Q: A tyrosine on a helix of the target, a SPOR domain-containing protein from Bacteroidota, meets two loops of a nanobody at once. How are edits to this binder judged?

Target: MKIIQHALFSLFVVGACYAQQLPLATKDPLIYKGCVDSACALEISFASIGSGIDGTCYVKIEHYLQKKQLKYTAKSIGREGETRLCILQMPQSKKHKHQIIKDLRKILSQGQWVSMNVP

Starting nanobody: QVQLVETGGGLVQPGGSLKLSCAASGSTSSIFRMGWYRQAPGKQRELVATMLKTGATDSEDSVKGRFTISRDNAKNTVYLQMNSLKPEDTAVYYCNALILGYESEDYWGQGTQVTVSS

The predicted pose of the binder on its target:
Amino acid sequence: MKIIQHALFSLFVVGACYAQQLPLATKDPLIYKGCVDSACALEISFASIGSGIDGTCYVKIEHYLQKKQLKYTAKSIGREGETRLCILQMPQSKKHKHQIIKDLRKILSQGQWVSMNVP
Amino acid sequence: QVQLVETGGGLVQPGGSLKLSCAASGSTSSIFRMGWYRQAPGKQRELVATMLKTGATDSEDSVKGRFTISRDNAKNTVYLQMNSLKPEDTAVYYCNALILGYESEDYWGQGTQVTVSS
Repeated sequence: MKIIQHALFSLFVVGACYAQQLPLATKDPLIYKGCVDSACALEISFASIGSGIDGTCYVKIEHYLQKKQLKYTAKSIGREGETRLCILQMPQSKKHKHQIIKDLRKILSQGQWVSMNVP
Repeated sequence: QVQLVETGGGLVQPGGSLKLSCAASGSTSSIFRMGWYRQAPGKQRELVATMLKTGATDSEDSVKGRFTISRDNAKNTVYLQMNSLKPEDTAVYYCNALILGYESEDYWGQGTQVTVSS
């Protein structure tokens, strides 16, 4: 029974395919498995509910990335200031990479409507 | 397109103060974040302070308490008040503006020299 309703082709069968393209939640509410853009080594997302993003968290994250000389790009993902940062490369050392993720997670834990996607 | 012009650099003695200005022109309503960066000879450019359109700010640890970023929206100008200047603050200071989009765009000023020396 693989026939998913055609009336919801854009919904269920397409939704199942799209769900595998979407990041998966983890037990940590700030962490999603898999980046939206596969070219990113790490992603940090800032959501909004109409009043903009958590600007205090954003500037702290950006400051951390620049202090660590991590190259990143910023992309608009919504009309109300929603933003995703794409970290282009992470250190090759597992220890170094885990420390960066831990540091970022700590900053994000102080923010609202923020998350991190880890490949 | 955005143009950024920095002014206010100069020579000061240690302990002195300077106020830098960055006047923005062009499509300034689209600016998401402005920032001050600096680059000393032989060093990489580093972030000094940032301000989002919403007013949120942050600054590098070595300048916290000494440097303050502020703005005048009527003039489309961002300022960096630099107090208690040290020789280590000697650098070219650059203004940067980030415009968000599907491909975000950074705009840079030409820079203004700050020299802290006896």

A: Structures and outcomes alike are computed, not measured, and each effect reflects how a prediction model rates the interface. Variants are built on and compared with the incumbent, the best design so far. Numbering is sequential along each chain.

Q: Binder Phe32 touches target Ile53 and that tyrosine, Tyr58; Leu52 covers target Gly55, Tyr58 and Val59; Asp58 meets target Val59 and hydrogen-bonds to His63. What about phenylalanine 32 to tyrosine, leucine 52 to phenylalanine and aspartate 58 to glutamate?

A: Predicted affinity decreases sharply, and no reliable pose emerges. Each side chain grows, so crowding is plausible.

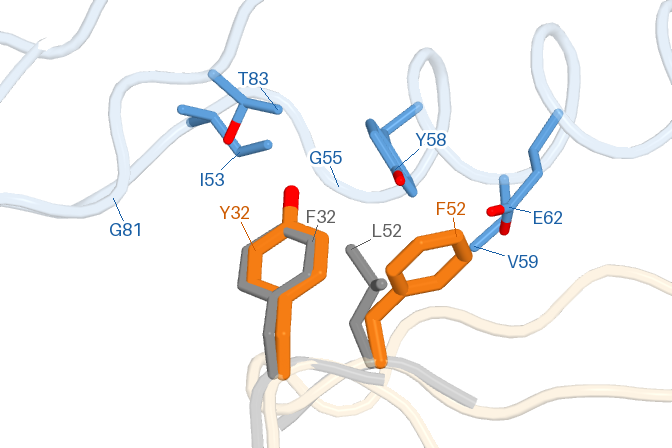
Leucine 52 to phenylalanine and phenylalanine 32 to tyrosine are overlaid on the earlier pose, old side chains gray, new orange, and target residues, including Tyr58, blue. Each close-up shows one of several predicted models, with close polar atoms joined by dashes; the text follows the consensus of the predictions, so the two can differ.

Q: And threonine 54 to aspartate with aspartate 106 to glutamate, where neither original steadily contacts the target?

A: This ranks higher and becomes the incumbent. Asp54 grazes target Ile53 and Gly55 while Glu106 makes no lasting contact, which hardly explains the gain.

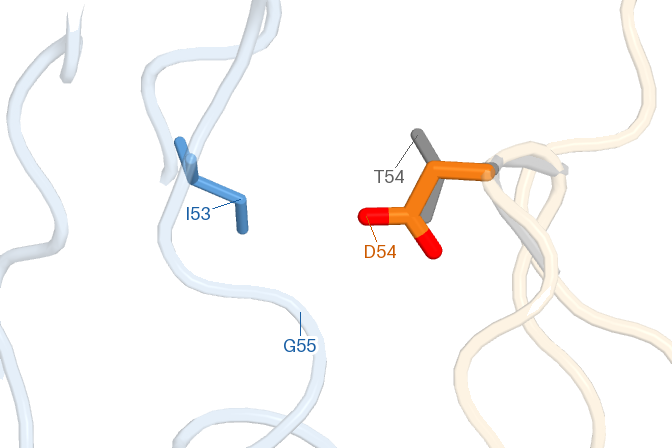
Threonine 54 to aspartate appears beside target Ile53 and Gly55.

Q: Arg33 forms a salt bridge with target Glu62, and Tyr102 rests against target Lys75. What follows from arginine 33 to isoleucine and tyrosine 102 to phenylalanine?

A: The variant ranks far lower, its placement uncertain. Losing the charge pair is the likelier cause, though neither edit is isolated.

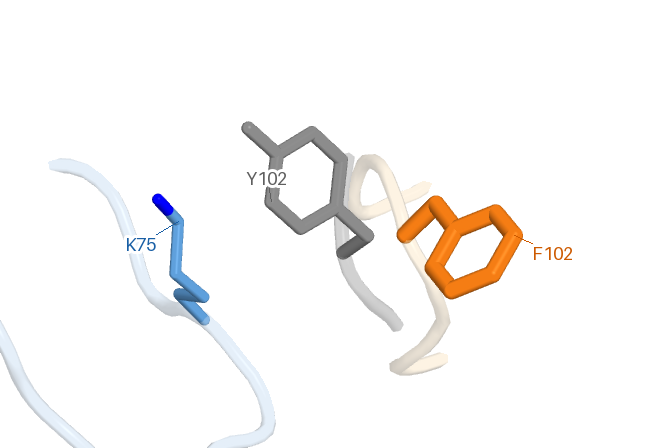
Tyrosine 102 to phenylalanine is overlaid on the earlier pose near target Lys75.

Q: What of aspartate 54 to serine, at that light contact with target Ile53 and Gly55?

A: Predicted affinity is essentially unchanged, so Asp54 stays. The light contact fades, as does Tyr102's with target Lys75, suggesting neither is crucial.

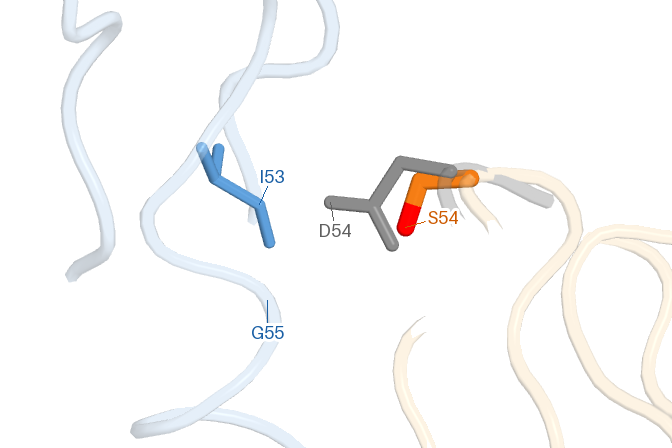
Aspartate 54 to serine is shown with target Ile53 and Gly55.

Q: Thr57 brushes target Val59, Asp58 meets Val59 and His63, and Tyr102 leans on Lys75. How about threonine 57 to serine, aspartate 58 to valine and tyrosine 102 to valine?

A: Predicted affinity increases, and all three carry forward. Ser57 and Val102 touch only lightly. Val58 lies against target Val59 and His63, and binder Glu60 gains a hydrogen bond to that histidine. A nonpolar side chain may suit this helix face better than a partly buried charge.

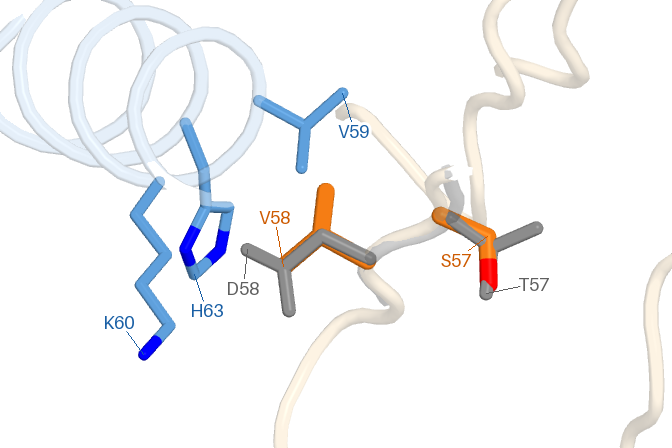
Aspartate 58 to valine and threonine 57 to serine appear near target Val59 and His63.

Q: Next come leucine 52 to phenylalanine, serine 57 to tyrosine and leucine 100 to serine. Leu52 and Ser57 adjoin target Val59, while Leu100 spans target Ala74, Lys75, Ser76 and Thr83.

A: That ranks far lower, without a dependable pose. Rings may crowd the helix, or serine may sacrifice nonpolar contact with the strands.

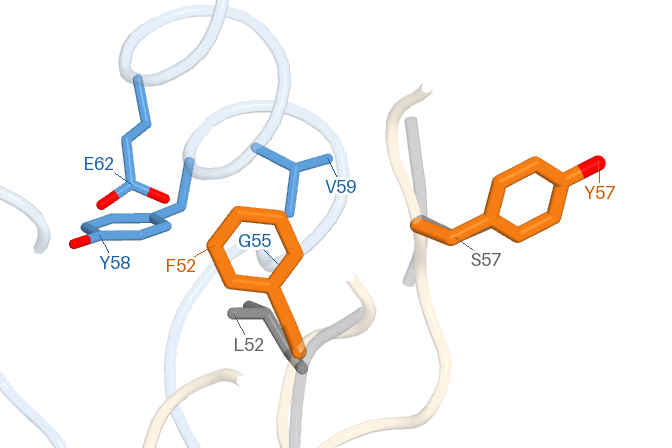
Leucine 52 to phenylalanine and serine 57 to tyrosine are overlaid on the earlier pose near target Tyr58 and Val59.

Q: Leu98 in CDR3 skims target Tyr58, Glu62 and Ala74. What does leucine 98 to isoleucine do?

A: It causes a large decrease in predicted affinity. Ile98 holds no steady contact, though Arg33 gains packing against target Glu62. Branching nearer the backbone may disturb the loop; such light contacts alone scarcely explain the drop.

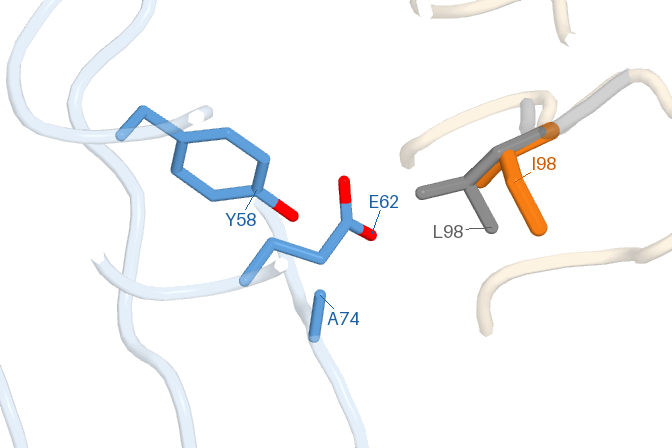
Leucine 98 to isoleucine is drawn with target Tyr58, Glu62 and Ala74.

Q: Consider arginine 33 to histidine, leucine 52 to isoleucine and serine 104 to aspartate. Arg33 pairs with target Glu62, Leu52 covers the helix, and Ser104 hydrogen-bonds to target Ala74's backbone.

A: The combination ranks much lower and cannot be placed confidently. Histidine, shorter and mostly neutral, probably cannot keep the salt bridge, but any of the edits could contribute.

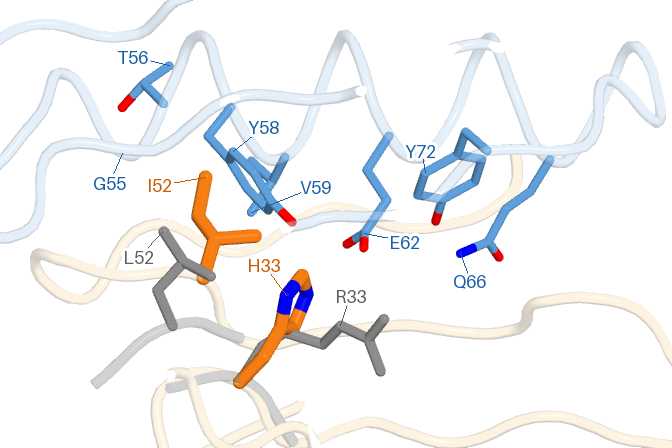
Leucine 52 to isoleucine and arginine 33 to histidine are overlaid on the earlier pose near target Tyr58 and Glu62.

Q: And threonine 28 to valine, at a CDR1 position without steady target contact?

A: Predicted affinity increases, making this the incumbent. Val28 also stays clear, and Leu100 loses contact with target Lys75, so the contacts leave the gain unexplained.

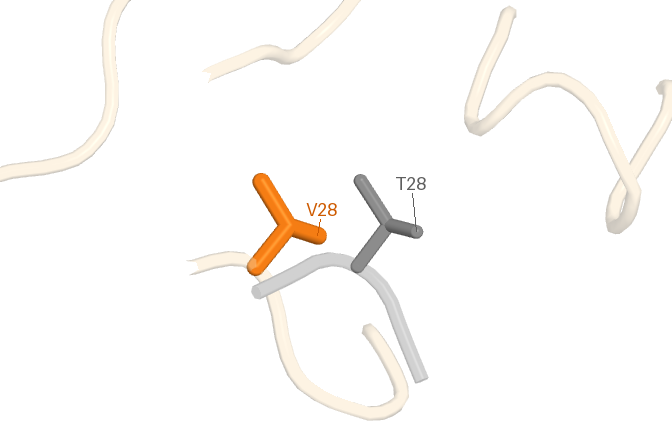
Threonine 28 to valine has no target residue close enough to draw.

Q: Thr50 grazes target Val59, and Leu98 skims Tyr58, Glu62 and Ala74. What about threonine 50 to asparagine with leucine 98 to asparagine?

A: This ranks far lower. Asn50 brushes target Glu62 and Gln66, Asn98 disengages, and Phe32 loses target Ile53. Leucine's shape at 98 may again be missed.

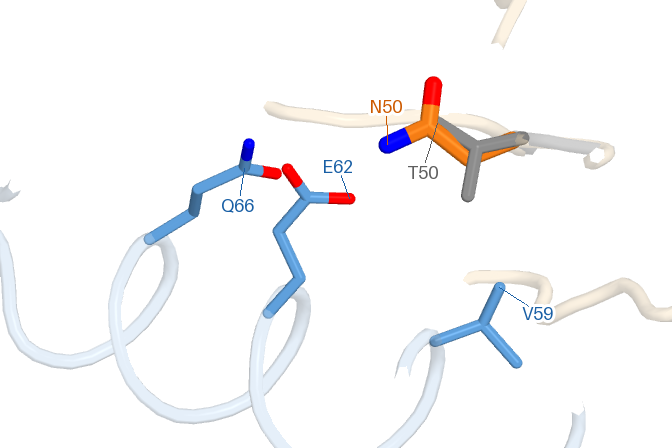
Threonine 50 to asparagine appears with target Val59, Glu62 and Gln66.

Q: Val58 contacts target Val59 and His63, Leu100 contacts Ala74 and Thr83, and Gly101 shares a backbone hydrogen bond with Ser76. How do valine 58 to isoleucine, leucine 100 to tyrosine and glycine 101 to threonine fare?

A: Predicted affinity decreases steeply. Ile58 adds target Lys60 and Tyr100 hydrogen-bonds to target Thr83, but the backbone bond disappears. Glycine may permit a close approach that threonine cannot.

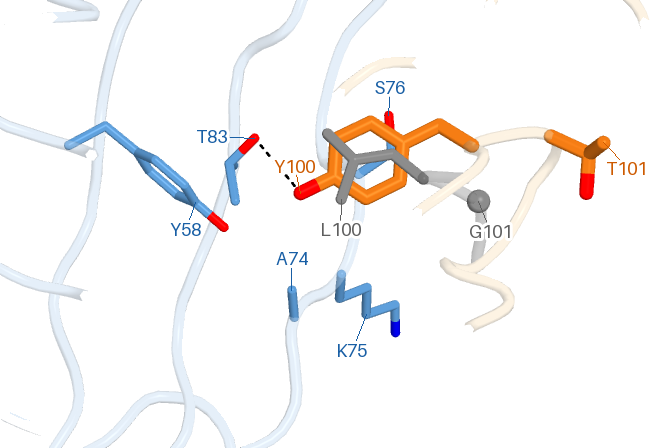
Leucine 100 to tyrosine and glycine 101 to threonine appear by target Ala74, Ser76 and Thr83.

Q: What if valine 58 to aspartate restores the original residue against target Val59 and His63?

A: It ranks lower. Asp58 keeps only Val59, and binder Glu60, though touching target His63, loses its hydrogen bond there and its salt bridge to Lys67. Neighboring negative charges on the binder may repel.

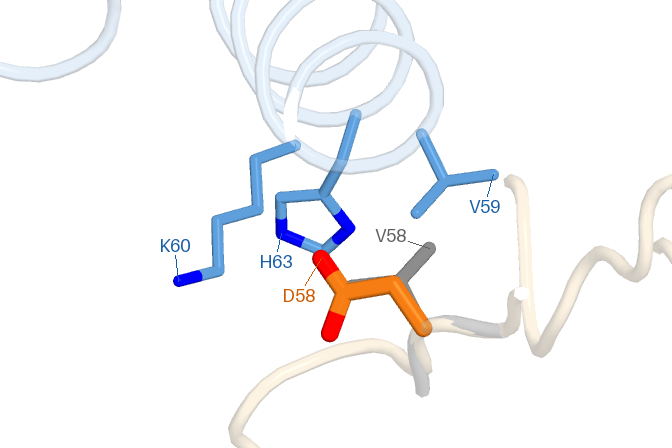
Valine 58 to aspartate is shown beside target Val59, Lys60 and His63.

Q: And arginine 33 to glycine with leucine 98 to phenylalanine, changing target Glu62's salt-bridge partner and a glancing neighbor?

A: Predicted affinity decreases greatly, with no trustworthy pose. Glycine cannot form the bridge, and the ring may fit poorly.

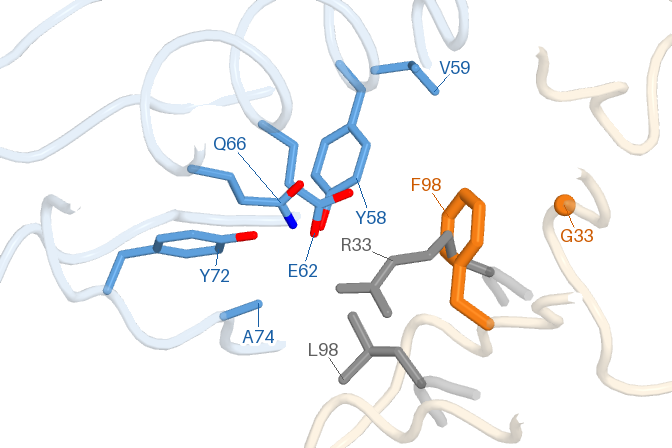
Leucine 98 to phenylalanine and arginine 33 to glycine appear near target Tyr58 and Glu62.

Q: Thr50 and Ser57 brush target Val59, which Leu52 covers. What about threonine 50 to leucine, leucine 52 to valine and serine 57 to tyrosine?

A: The variant ranks lower. Leu50 reaches target Glu62, Val52 and Tyr57 keep their predecessors' partners, and Ser104 gains packing against target Ala74, so the contacts offer no clear reason.

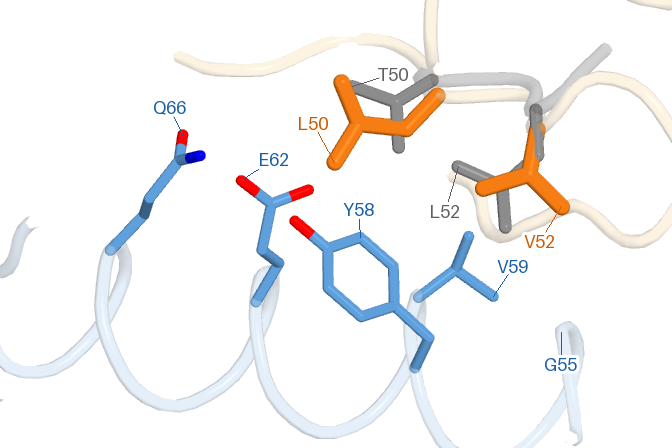
Leucine 52 to valine and threonine 50 to leucine are drawn with target Val59 and Glu62.

Q: Leu98 skims target Ala74, whose backbone bonds to Ser104. How does leucine 98 to valine with serine 104 to asparagine rank?

A: Far lower, and its pose is uncertain. Valine branches like isoleucine and may similarly disturb CDR3, while asparagine may misplace the hydrogen bond.

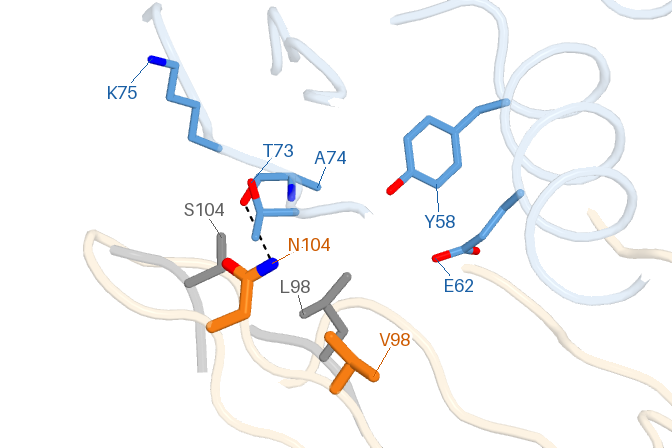
Serine 104 to asparagine and leucine 98 to valine appear near target Glu62 and Ala74.

Q: What of phenylalanine 32 to leucine, where the ring meets target Ile53 and Tyr58?

A: Predicted affinity decreases. Leu32 touches target Gly81 instead, and the pose shifts, breaking hydrogen bonds from binder Tyr37 and Gln44 to target Gln66 and Gln69 while forming other contacts. The ring probably helps orient the nanobody.

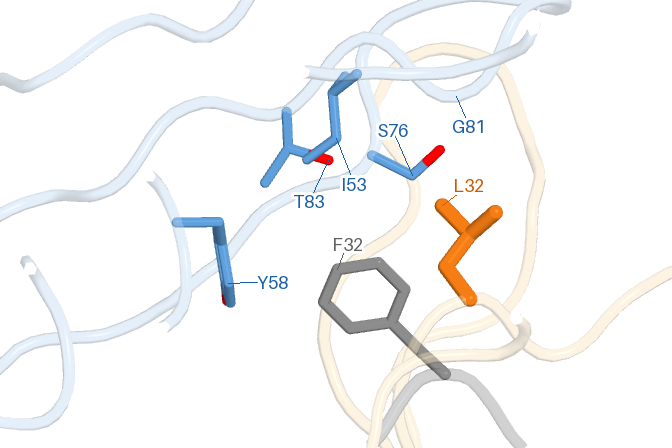
Phenylalanine 32 to leucine is shown with target Ile53, Tyr58 and Gly81.

Q: And phenylalanine 32 to tyrosine with serine 104 to threonine, at those contacts with target Tyr58 and Ala74?

A: This ranks much lower, lacking a reliable pose. Both variants containing Tyr32 fare badly, hinting that its hydroxyl fits poorly, though neither isolates it.

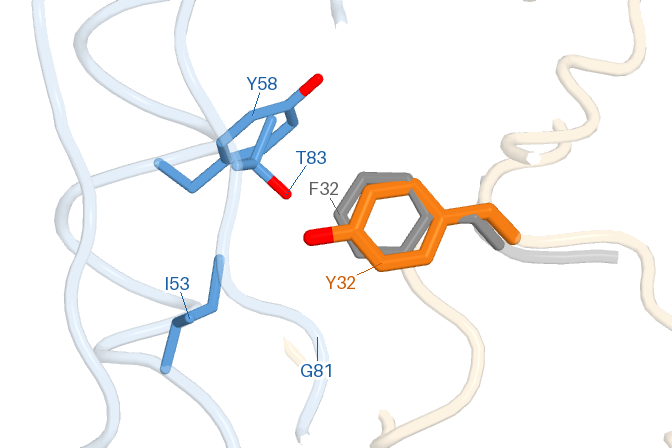
Phenylalanine 32 to tyrosine appears beside target Ile53 and Tyr58.

Q: Which design is best overall?

A: The incumbent carrying Val28, Asp54, Ser57, Val58, Val102 and Glu106, which ranks far higher than the start and has a confidently predicted interface.

Its sequence: QVQLVETGGGLVQPGGSLKLSCAASGSVSSIFRMGWYRQAPGKQRELVATMLKDGASVSEDSVKGRFTISRDNAKNTVYLQMNSLKPEDTAVYYCNALILGVESEEYWGQGTQVTVSS

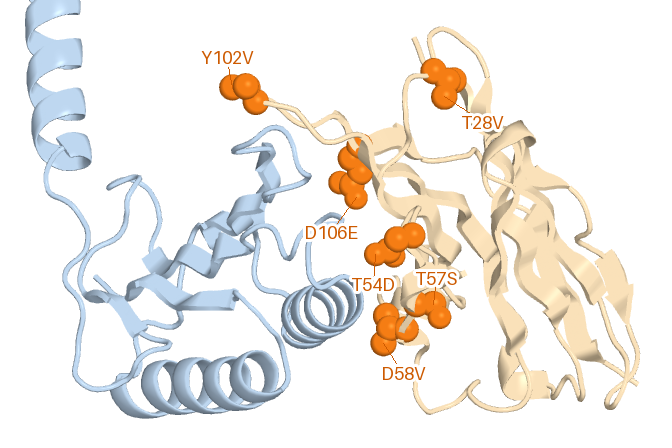
The final complex shows the target pale blue, the binder pale orange and changed side chains as orange spheres.

Q: What does this target want from a binder?

A: Along the target's helix, the predictions favor Phe32's plain aromatic ring against Tyr58, aliphatic Leu52 and Val58 around Val59, and positive Arg33 opposite Glu62. The framework's Tyr37, Gln44 and Glu60 add polar bonds. At the target's strands, they favor nonpolar Leu100, with small Gly101 and Ser104 bonding to the backbone.

Single edits support Val28, Phe32, Val58 and Leu98; the other preferences rest on combined edits or modelled contacts. The predictions argue against removing Arg33's charge, placing aspartate at binder position 58, enlarging Phe32 or Leu52, and replacing Leu98, however minor its contacts look.